The surface of interest on this Streptomyces SH3 domain-containing protein is built around strands bearing valines, an alanine and a glutamate. Beside them lie a short helical turn and loops from both ends of the chain, giving a mix of nonpolar patches, charged groups and accessible backbone.

Target sequence: MKFTKRISAVAATTALLAGLGGTVGATSASAAGPCDRPSVTNNSSAYGYFLGDYHLKTAPAAECGNVASVKKGAKFYVWCAVENYYGHVWVYGRLDGTNTKGWESGDNVSYESGSLKHC

The binder is a nanobody of 122 residues, starting from this sequence: EVQLLESGGGEVQPGGSLRLSCAASGFFLIAYLMSWYRQAPGKQREWVSTISFDERTYYAESVKGRFTISRDNAKNTLYLQMSSLRAEDTAVYYCAKSGQNGYDDESAVSSWGQGTLVTVKP

Backbone model:
Amino acid sequence: MKFTKRISAVAATTALLAGLGGTVGATSASAAGPCDRPSVTNNSSAYGYFLGDYHLKTAPAAECGNVASVKKGAKFYVWCAVENYYGHVWVYGRLDGTNTKGWESGDNVSYESGSLKHC
Amino acid sequence: EVQLLESGGGEVQPGGSLRLSCAASGFFLIAYLMSWYRQAPGKQREWVSTISFDERTYYAESVKGRFTISRDNAKNTLYLQMSSLRAEDTAVYYCAKSGQNGYDDESAVSSWGQGTLVTVKP
């Protein structure tokens, strides 16, 4: 039988462990959670379209607050991507025709053009 | 529509090199665990290599030091540079798009390419 090794998604564990070998360096007392907001940079030339009806989120996880409703086929300019608290890739960007910005799961946006980069 | 298209397979002598490519469309390649698998005739498909979002790379023990996985995000293309090829590397090589768990977990693969044949002459 094949033994499967999983990529760890427990980012909170690394944020809570100060002083251990291989731990996050100067870890502060701030709690890391799924709705902590990463720094963002518009460093991509990428765009795509929503694959369904979703919500843009205030942070890179489904349980976080909503910024806006989006419709299948709406164009999304993708600025950058992160791996979230759970180890899932989320993208930050702007809705075409608006100044509305937010987070969306990488699974919910098609690739149409450009290069997506890390935040 | 998700598509994965492998190329670069062919015949090679033992000790030779090949570079496989996998052109991806319909999704951002960087957003997924991207892997190479291979299947020799009459064998089960086996994991070869994986590259993650942050470009961490993972290799099956049988290919460590000989194979290098990489990607070009501007071209949305995955690569496998193979060197020091051996007869046992003969297989159909598949590009795979995986979910975000398990770098060698075939059950997490959501999309497969059609494969490209690599033949290392005995």
């Amino acid at each position: 039988m094949k033994f499967t090794k999983r990529i760890s998604a427990v980012a909170a564990t690394t944020a809570l462990l100060a002083g251990l070998g291989g731990t996050v360096g100067a870890t502060s007392a701030s709690a890391a959670g799924p709705c902590d907001r990463p720094s963002v940079t518009n460093n991509s030339s990428a765009y795509g379209y929503f694959l369904g009806d979703y919500h843009l989120k205030t942070a890179p996880a489904a349980e976080c607050g909503n910024v806006a409703s989006v419709k299948k086929g709406a164009k999304f300019y993708v600025w950058c991507a992160v791996e979230n608290y759970y180890g899932h890739v989320w993208v930050y960007g702007r809705l075409d025709g608006t100044n509305t910005k937010g987070w969306e799961s990488g699974d919910n946006v098609s690739y149409e053009s450009g290069s997506l980069k890390h935040c | 529509e998700v598509q994965l298209l492998e190329s670069g397979g062919g015949e090679v002598q033992p000790g030779g090199s090949l570079r496989l490519s996998c052109a991806a469309s319909g999704f951002f390649l960087i957003a997924y665990l991207m892997s190479w698998y291979r299947q020799a005739p009459g064998k089960q498909r086996e994991w070869v290599s994986t590259i993650s979002f942050d470009e961490r790379t993972y290799y099956a023990e049988s290919v460590k030091g000989r194979f290098t996985i990489s990607r070009d995000n501007a071209k949305n293309t995955l690569y496998l540079q193979m060197s020091s090829l051996r007869a046992e590397d003969t297989a159909v090589y598949y590009c795979a798009k995986s979910g975000q768990n398990g770098y060698d977990d075939e059950s997490a693969v959501s999309s497969w390419g059609q494969g490209t044949l690599v033949t290392v002459k005995p």

Residues are numbered sequentially along each chain, without an antibody numbering scheme, and CDR1, CDR2 and CDR3 are the binder's three recognition loops. Every structure and binding outcome here is computed, and none is measured. Each mutant is compared with its parent, the best design up to that point, and all mutations are in the binder.

## Mutant 1: positions 54, 58 and 100

D to L at position 54 and Y to E at position 58 in CDR2, with Q to R at position 100 in CDR3, leave predicted binding essentially unchanged. Neither parent nor mutant can be placed reliably on the target, so the rearranged charges cannot be tied to contacts. The starting design remains the parent.

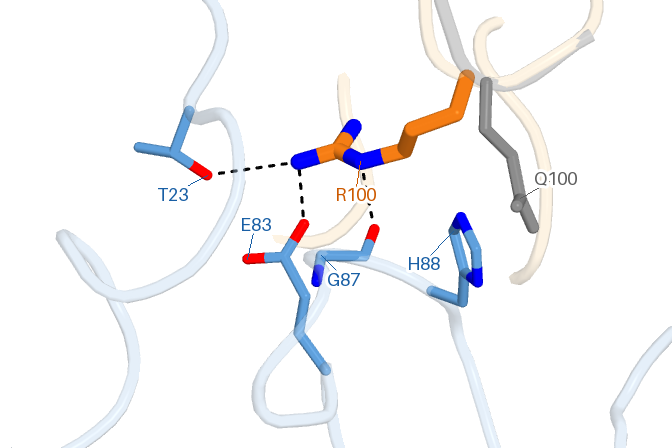
Q to R at position 100 near target E83, G87 and H88, with the parent overlaid on the mutant's pose; the old side chain is gray, the new one orange and target residues blue. The close-ups each come from a single predicted structure, whose polar contacts are dashed; the text follows the consensus of the predictions, so the two can differ.

## Mutant 2: positions 28, 30 and 104

F to Y at position 28 and I to V at position 30 in CDR1, plus D to S at position 104 in CDR3, are predicted to impair binding. They add a ring hydroxyl, trim a nonpolar side chain and remove a charge, but without a dependable pose for either design the cause is unclear. None is kept.

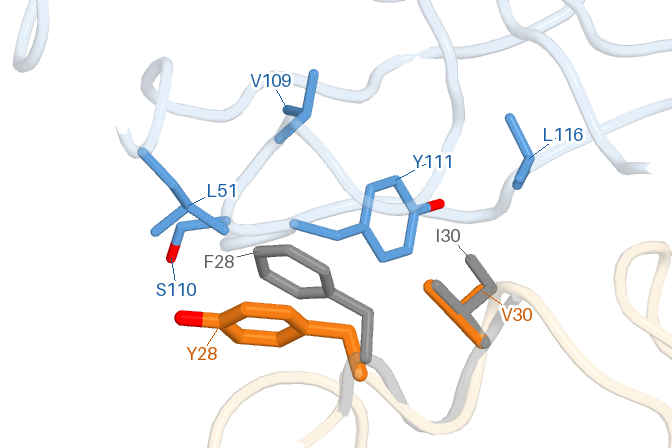
F to Y at position 28 and I to V at position 30 near target S110, Y111 and L116, with the parent overlaid on the mutant's pose.

## Mutant 3: positions 28, 31 and 53

With F to A at position 28 and A to F at position 31 in CDR1, and F to H at position 53 in CDR2, predicted binding is reduced. One aromatic ring moves along CDR1 and another becomes more polar. Placement remains too uncertain to explain the loss, and the mutant is dropped.

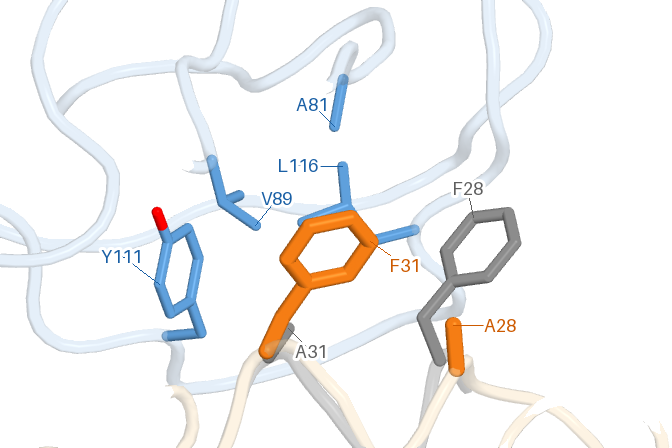
F to A at position 28 and A to F at position 31 near target V89, Y111 and L116, with the parent overlaid on the mutant's pose.

## Mutant 4: positions 27, 30 and 104

F to H at position 27 and I to M at position 30 in CDR1, with D to S at position 104 in CDR3, are expected to leave affinity about the same. There is still no trustworthy interface to interpret, and the parent stays.

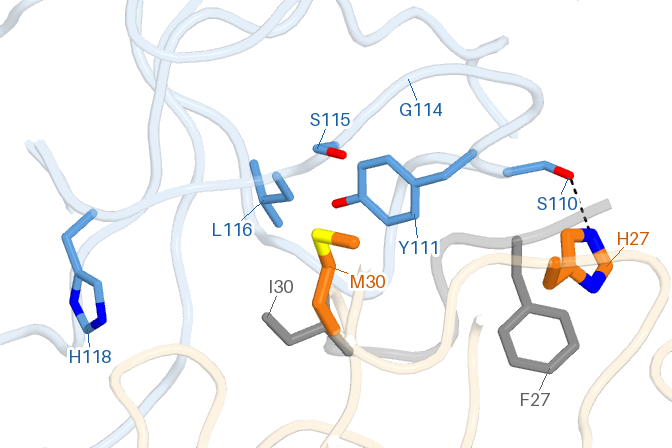
F to H at position 27 and I to M at position 30 near target Y111, L116 and H118.

## Mutant 5: positions 31, 100 and 101

A to L at position 31 in CDR1, with Q to G at position 100 and N to M at position 101 in CDR3, is predicted to improve binding greatly. Unlike its parent, this mutant has a well-defined pose. Binder L31 nestles against target V89, V91, G106 and L116, a nonpolar setting suited to leucine. Binder M101 rests on target G87 and H88 and forms a backbone-to-backbone hydrogen bond with target I7.

Binder G100 makes no lasting contact, though glycine may let the loop bend differently. The comparison cannot divide the credit, and all three mutations pass into the new parent.

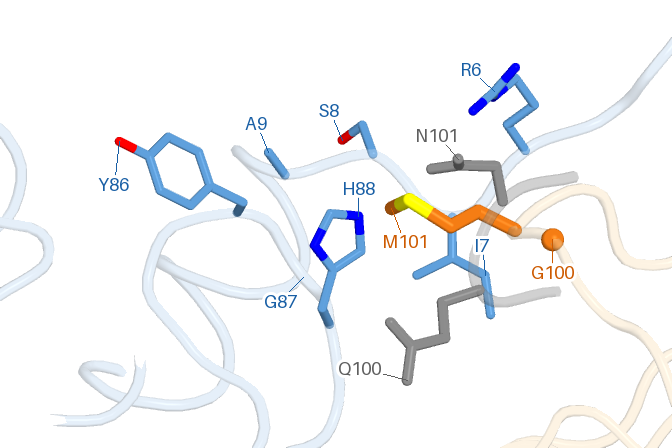
Q to G at position 100 and N to M at position 101 near target I7, G87 and H88.

## Mutant 6: position 31

L to M at position 31 in CDR1 is expected to reduce affinity. Leucine contacts target V89, V91, G106 and L116, whereas the methionine mutant has no reliable pose. Both side chains are nonpolar, so shape probably matters, with a long, flexible chain fitting less well than a branched one. The parent keeps leucine.

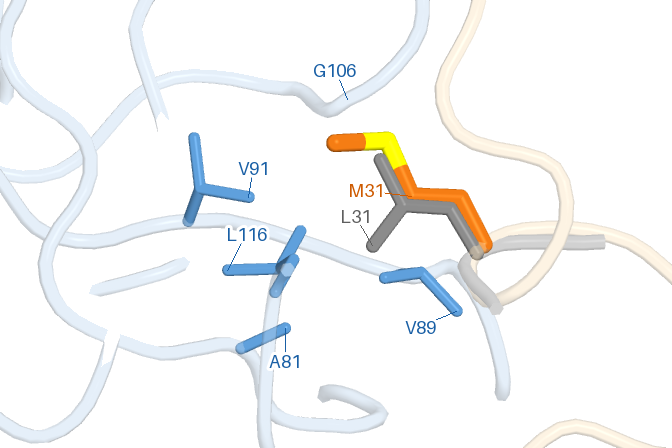
L to M at position 31 near target V89, V91, G106 and L116.

## Mutant 7: positions 28, 31 and 102

F to L at position 28 and L to V at position 31 in CDR1 accompany G to A at position 102 in CDR3, and predicted binding is reduced. Binder F28 spans target A46, V78, Y111 and L116, while the smaller leucine keeps only Y111. Binder V31 retains target V89 and G106 but trades V91 and L116 for Y111. Position 102 only grazes the target either way.

The pose also shifts. Binder F53 loses target V82 and its backbone hydrogen bond to target H118, and new contacts from binder I30, F53 and M101 apparently do not compensate. No single mutation can be blamed, and the set is discarded.

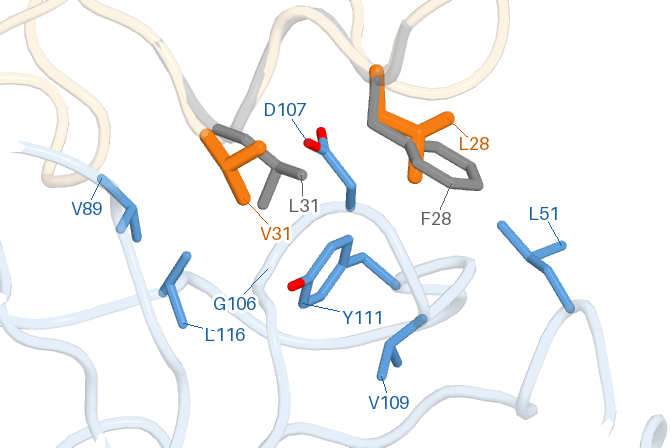
F to L at position 28 and L to V at position 31 near target V89, G106, Y111 and L116, with the parent overlaid on the mutant's pose.

## Mutant 8: position 53

F to M at position 53 in CDR2 is predicted to impair binding severely. The parent's F53 lies against target A81, V82, E83, V89 and H118, with a backbone hydrogen bond to H118. With methionine, the binder's placement becomes uncertain. A broad, rigid ring probably covers this patch in a way a flexible chain cannot, and phenylalanine stays.

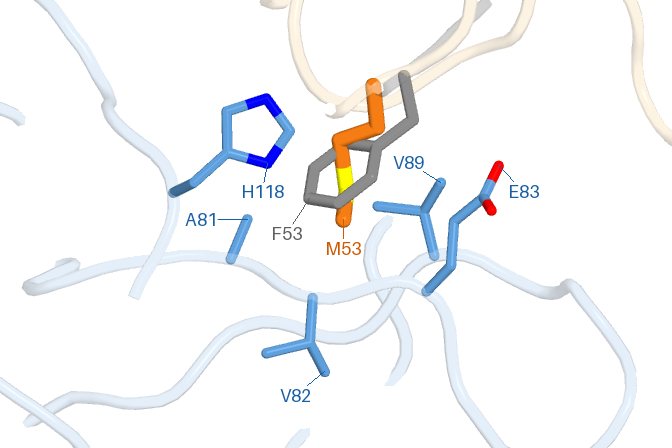
F to M at position 53 near target A81, V82, E83, V89 and H118.

## Mutant 9: position 31

L to V at position 31, this time alone, is expected to enhance affinity. Valine keeps target V89 and G106 and gives up V91 and L116, while binder F28 gains target V109. The shorter side chain may let CDR1 settle more comfortably. This suggests that the loss in mutant 7 involves its other mutations or their combination with valine. V31 is carried forward.

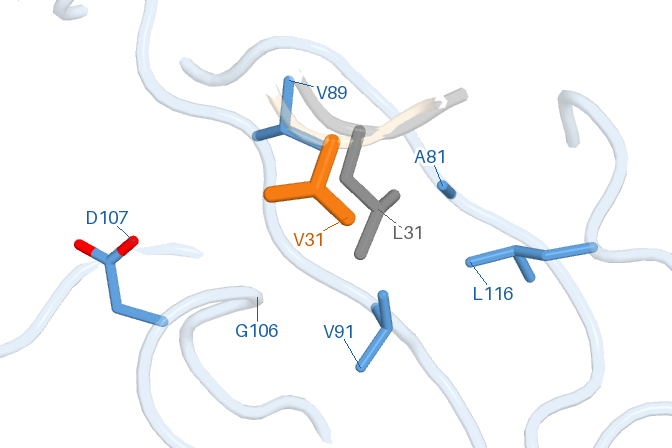
L to V at position 31 near target V89, V91, G106 and L116.

## Mutant 10: positions 26, 53 and 54

With G to Y at position 26 in CDR1, and F to L at position 53 and D to N at position 54 in CDR2, predicted binding is sharply reduced. In the parent, G26 brushes target S110 and Y111, F53 covers the strand patch, and D54 sits near the like charge of target E83. The mutant has no dependable pose despite shedding that charge. Losing the ring is a plausible cause given mutant 8, though it is not isolated here. The parent stands.

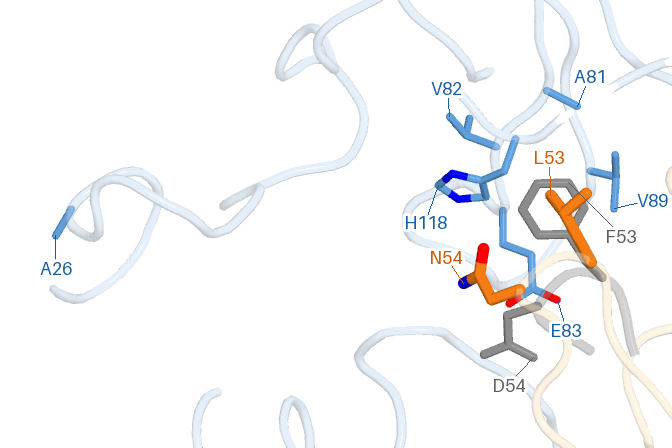
F to L at position 53 and D to N at position 54 near target V82, E83, V89 and H118.

## Mutant 11: positions 26, 29 and 54

G to S at position 26 and L to V at position 29 in CDR1, with D to S at position 54 in CDR2, are predicted to improve binding. Where glycine only skims the target, binder S26 forms a backbone-to-backbone hydrogen bond with target Y111. Position 29 has no steady contact before or after. Neutral S54 removes the negative charge near target E83 and lightly touches target H118.

Elsewhere, binder I30 gains target H118, binder F28 loses target V109, and binder Y32 loses its packing against target D107. The new hydrogen bond and relief of repulsion may both help, but neither is tested alone. This mutant becomes the parent.

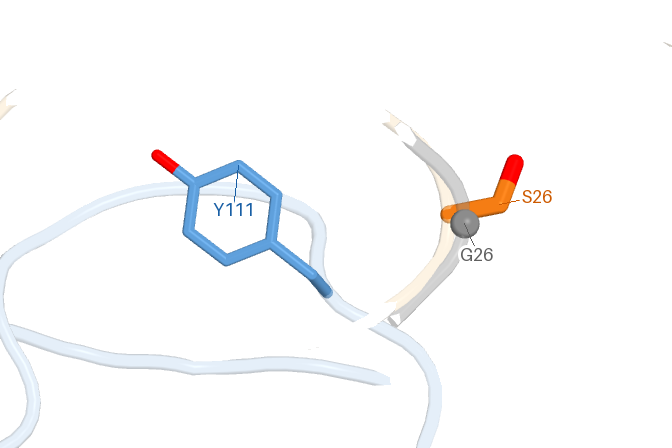
G to S at position 26 beside target Y111.

## Mutant 12: positions 27, 32 and 54

F to P at position 27 and Y to H at position 32 in CDR1, plus S to N at position 54 in CDR2, are expected to reduce affinity greatly. The parent's F27 and S54 make only glancing contacts, but its Y32 hydrogen-bonds to target D107. The mutant cannot be placed with confidence. Histidine may fail to replace that bond, or proline may distort CDR1. None of the three is retained.

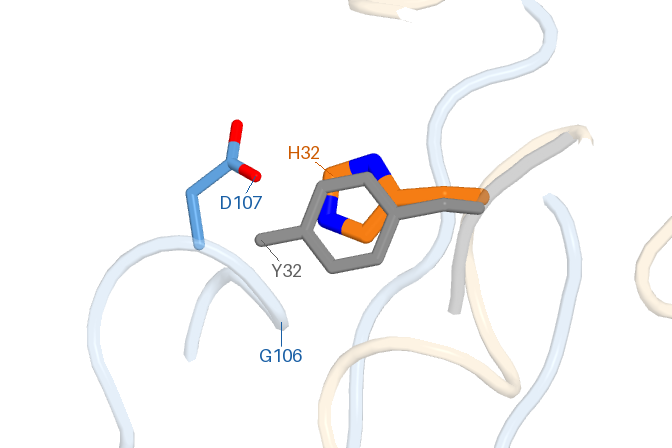
Y to H at position 32 near target G106 and D107, with the mutant overlaid on the parent's pose.

## Mutant 13: position 101

After M to N at position 101, which restores the starting CDR3 residue, predicted binding is about unchanged. Methionine leans on target G87, while asparagine makes no persistent contact. That packing seems dispensable in this parent, hinting that positions 31 or 100 matter more to the gain in mutant 5. The parent retains M101.

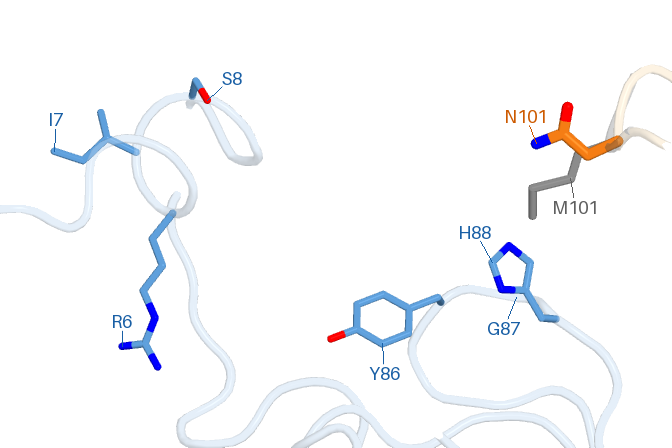
M to N at position 101 near target I7, G87 and H88.

## Mutant 14: positions 32, 101 and 103

Y to N at position 32 in CDR1, with M to F at position 101 and Y to I at position 103 in CDR3, is predicted to impair binding heavily. In the parent, Y32 bonds to target D107, M101 touches target G87, and Y103 lies along target K5 with a hydrogen bond between their backbones. No reliable pose remains, so the effects on the two loops cannot be separated. The mutant is set aside.

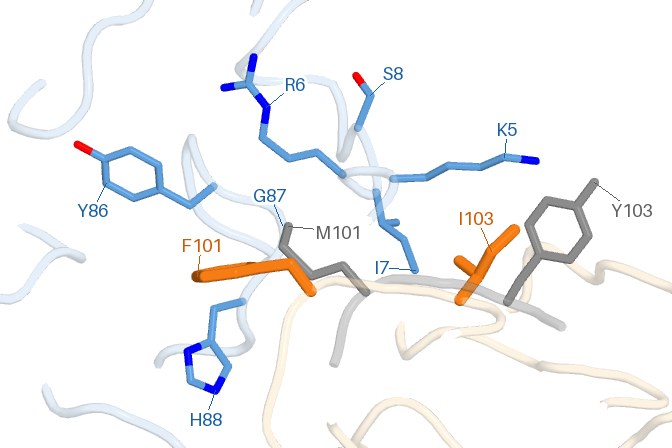
M to F at position 101 and Y to I at position 103 near target K5, I7, G87 and H88.

## Mutant 15: position 31

With V to Y at position 31 in CDR1, predicted binding is greatly reduced. Valine fits against target V89 and G106, whereas the tyrosine mutant has no well-defined placement. The site probably lacks room for a large ring, consistent with valine faring better than leucine, and leucine better than methionine. Valine stays.

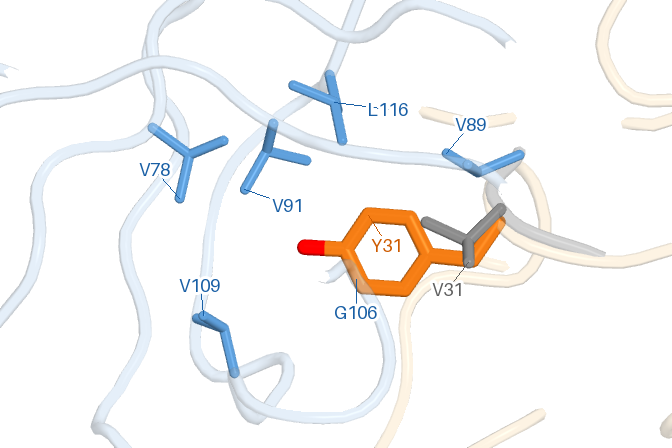
V to Y at position 31 near target V89, V91, G106 and L116.

## Mutant 16: position 32

On its own, Y to N at position 32 in CDR1 is expected to reduce affinity by a large margin. The hydrogen bond to target D107 gives way to a faint touch, and binder E55 loses contact with target H118. Asparagine can donate hydrogen bonds but is probably too short to replace tyrosine here. Loss of tyrosine may also contribute in mutants 12 and 14. The parent is kept.

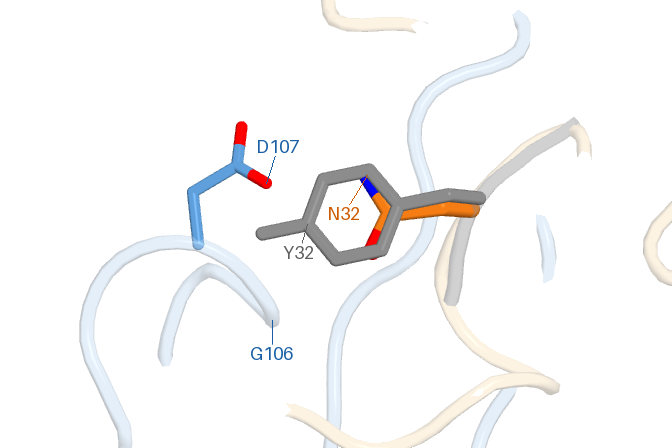
Y to N at position 32 near target G106 and D107.

## What the target favors

The best design is mutant 11, whose predicted binding is greatly improved over the start. It differs from the starting binder at S26, V29, V31, S54, G100 and M101.

Final sequence: EVQLLESGGGEVQPGGSLRLSCAASSFFVIVYLMSWYRQAPGKQREWVSTISFSERTYYAESVKGRFTISRDNAKNTLYLQMSSLRAEDTAVYYCAKSGGMGYDDESAVSSWGQGTLVTVKP

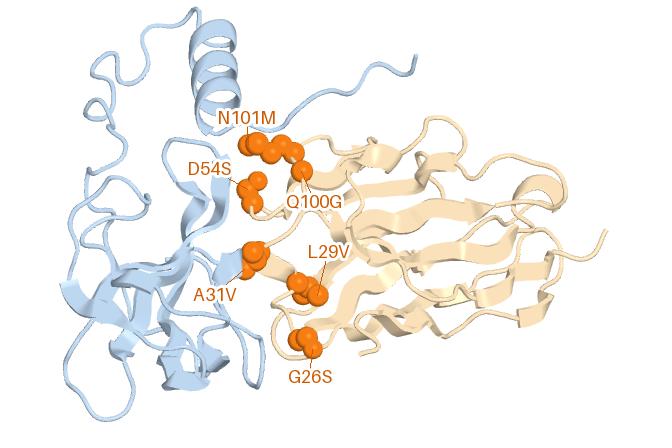
The final complex, with the target pale blue, the binder pale orange and side chains that differ from the start as orange spheres.

The clearest preferences come from single mutations at binder positions 31, 32 and 53. The predictions favor a compact, branched nonpolar residue at 31 against target V89 and G106, with valine the best tried. They favor tyrosine at 32 to reach target D107, and phenylalanine at 53 to cover target A81, V82, E83, V89 and H118.

Combined mutations give more tentative support for phenylalanine at 28, which finally contacts target V78, S110, Y111 and L116, for serine at 26 with its backbone bond to target Y111, and for a small neutral residue at 54 near target E83. Binder I30 and E55 add contacts with the target's C-terminal tail, binder L33 and Y58 with target I7, binder Y103 with target K5, and framework N76 with target Y111, though none is tested alone. Position 101 accepts either methionine or asparagine.

The predictions argue against long or bulky side chains at 31, against shortening the tyrosine at 32, and against replacing the ring at 53 with a nonaromatic chain, even a hydrophobic one.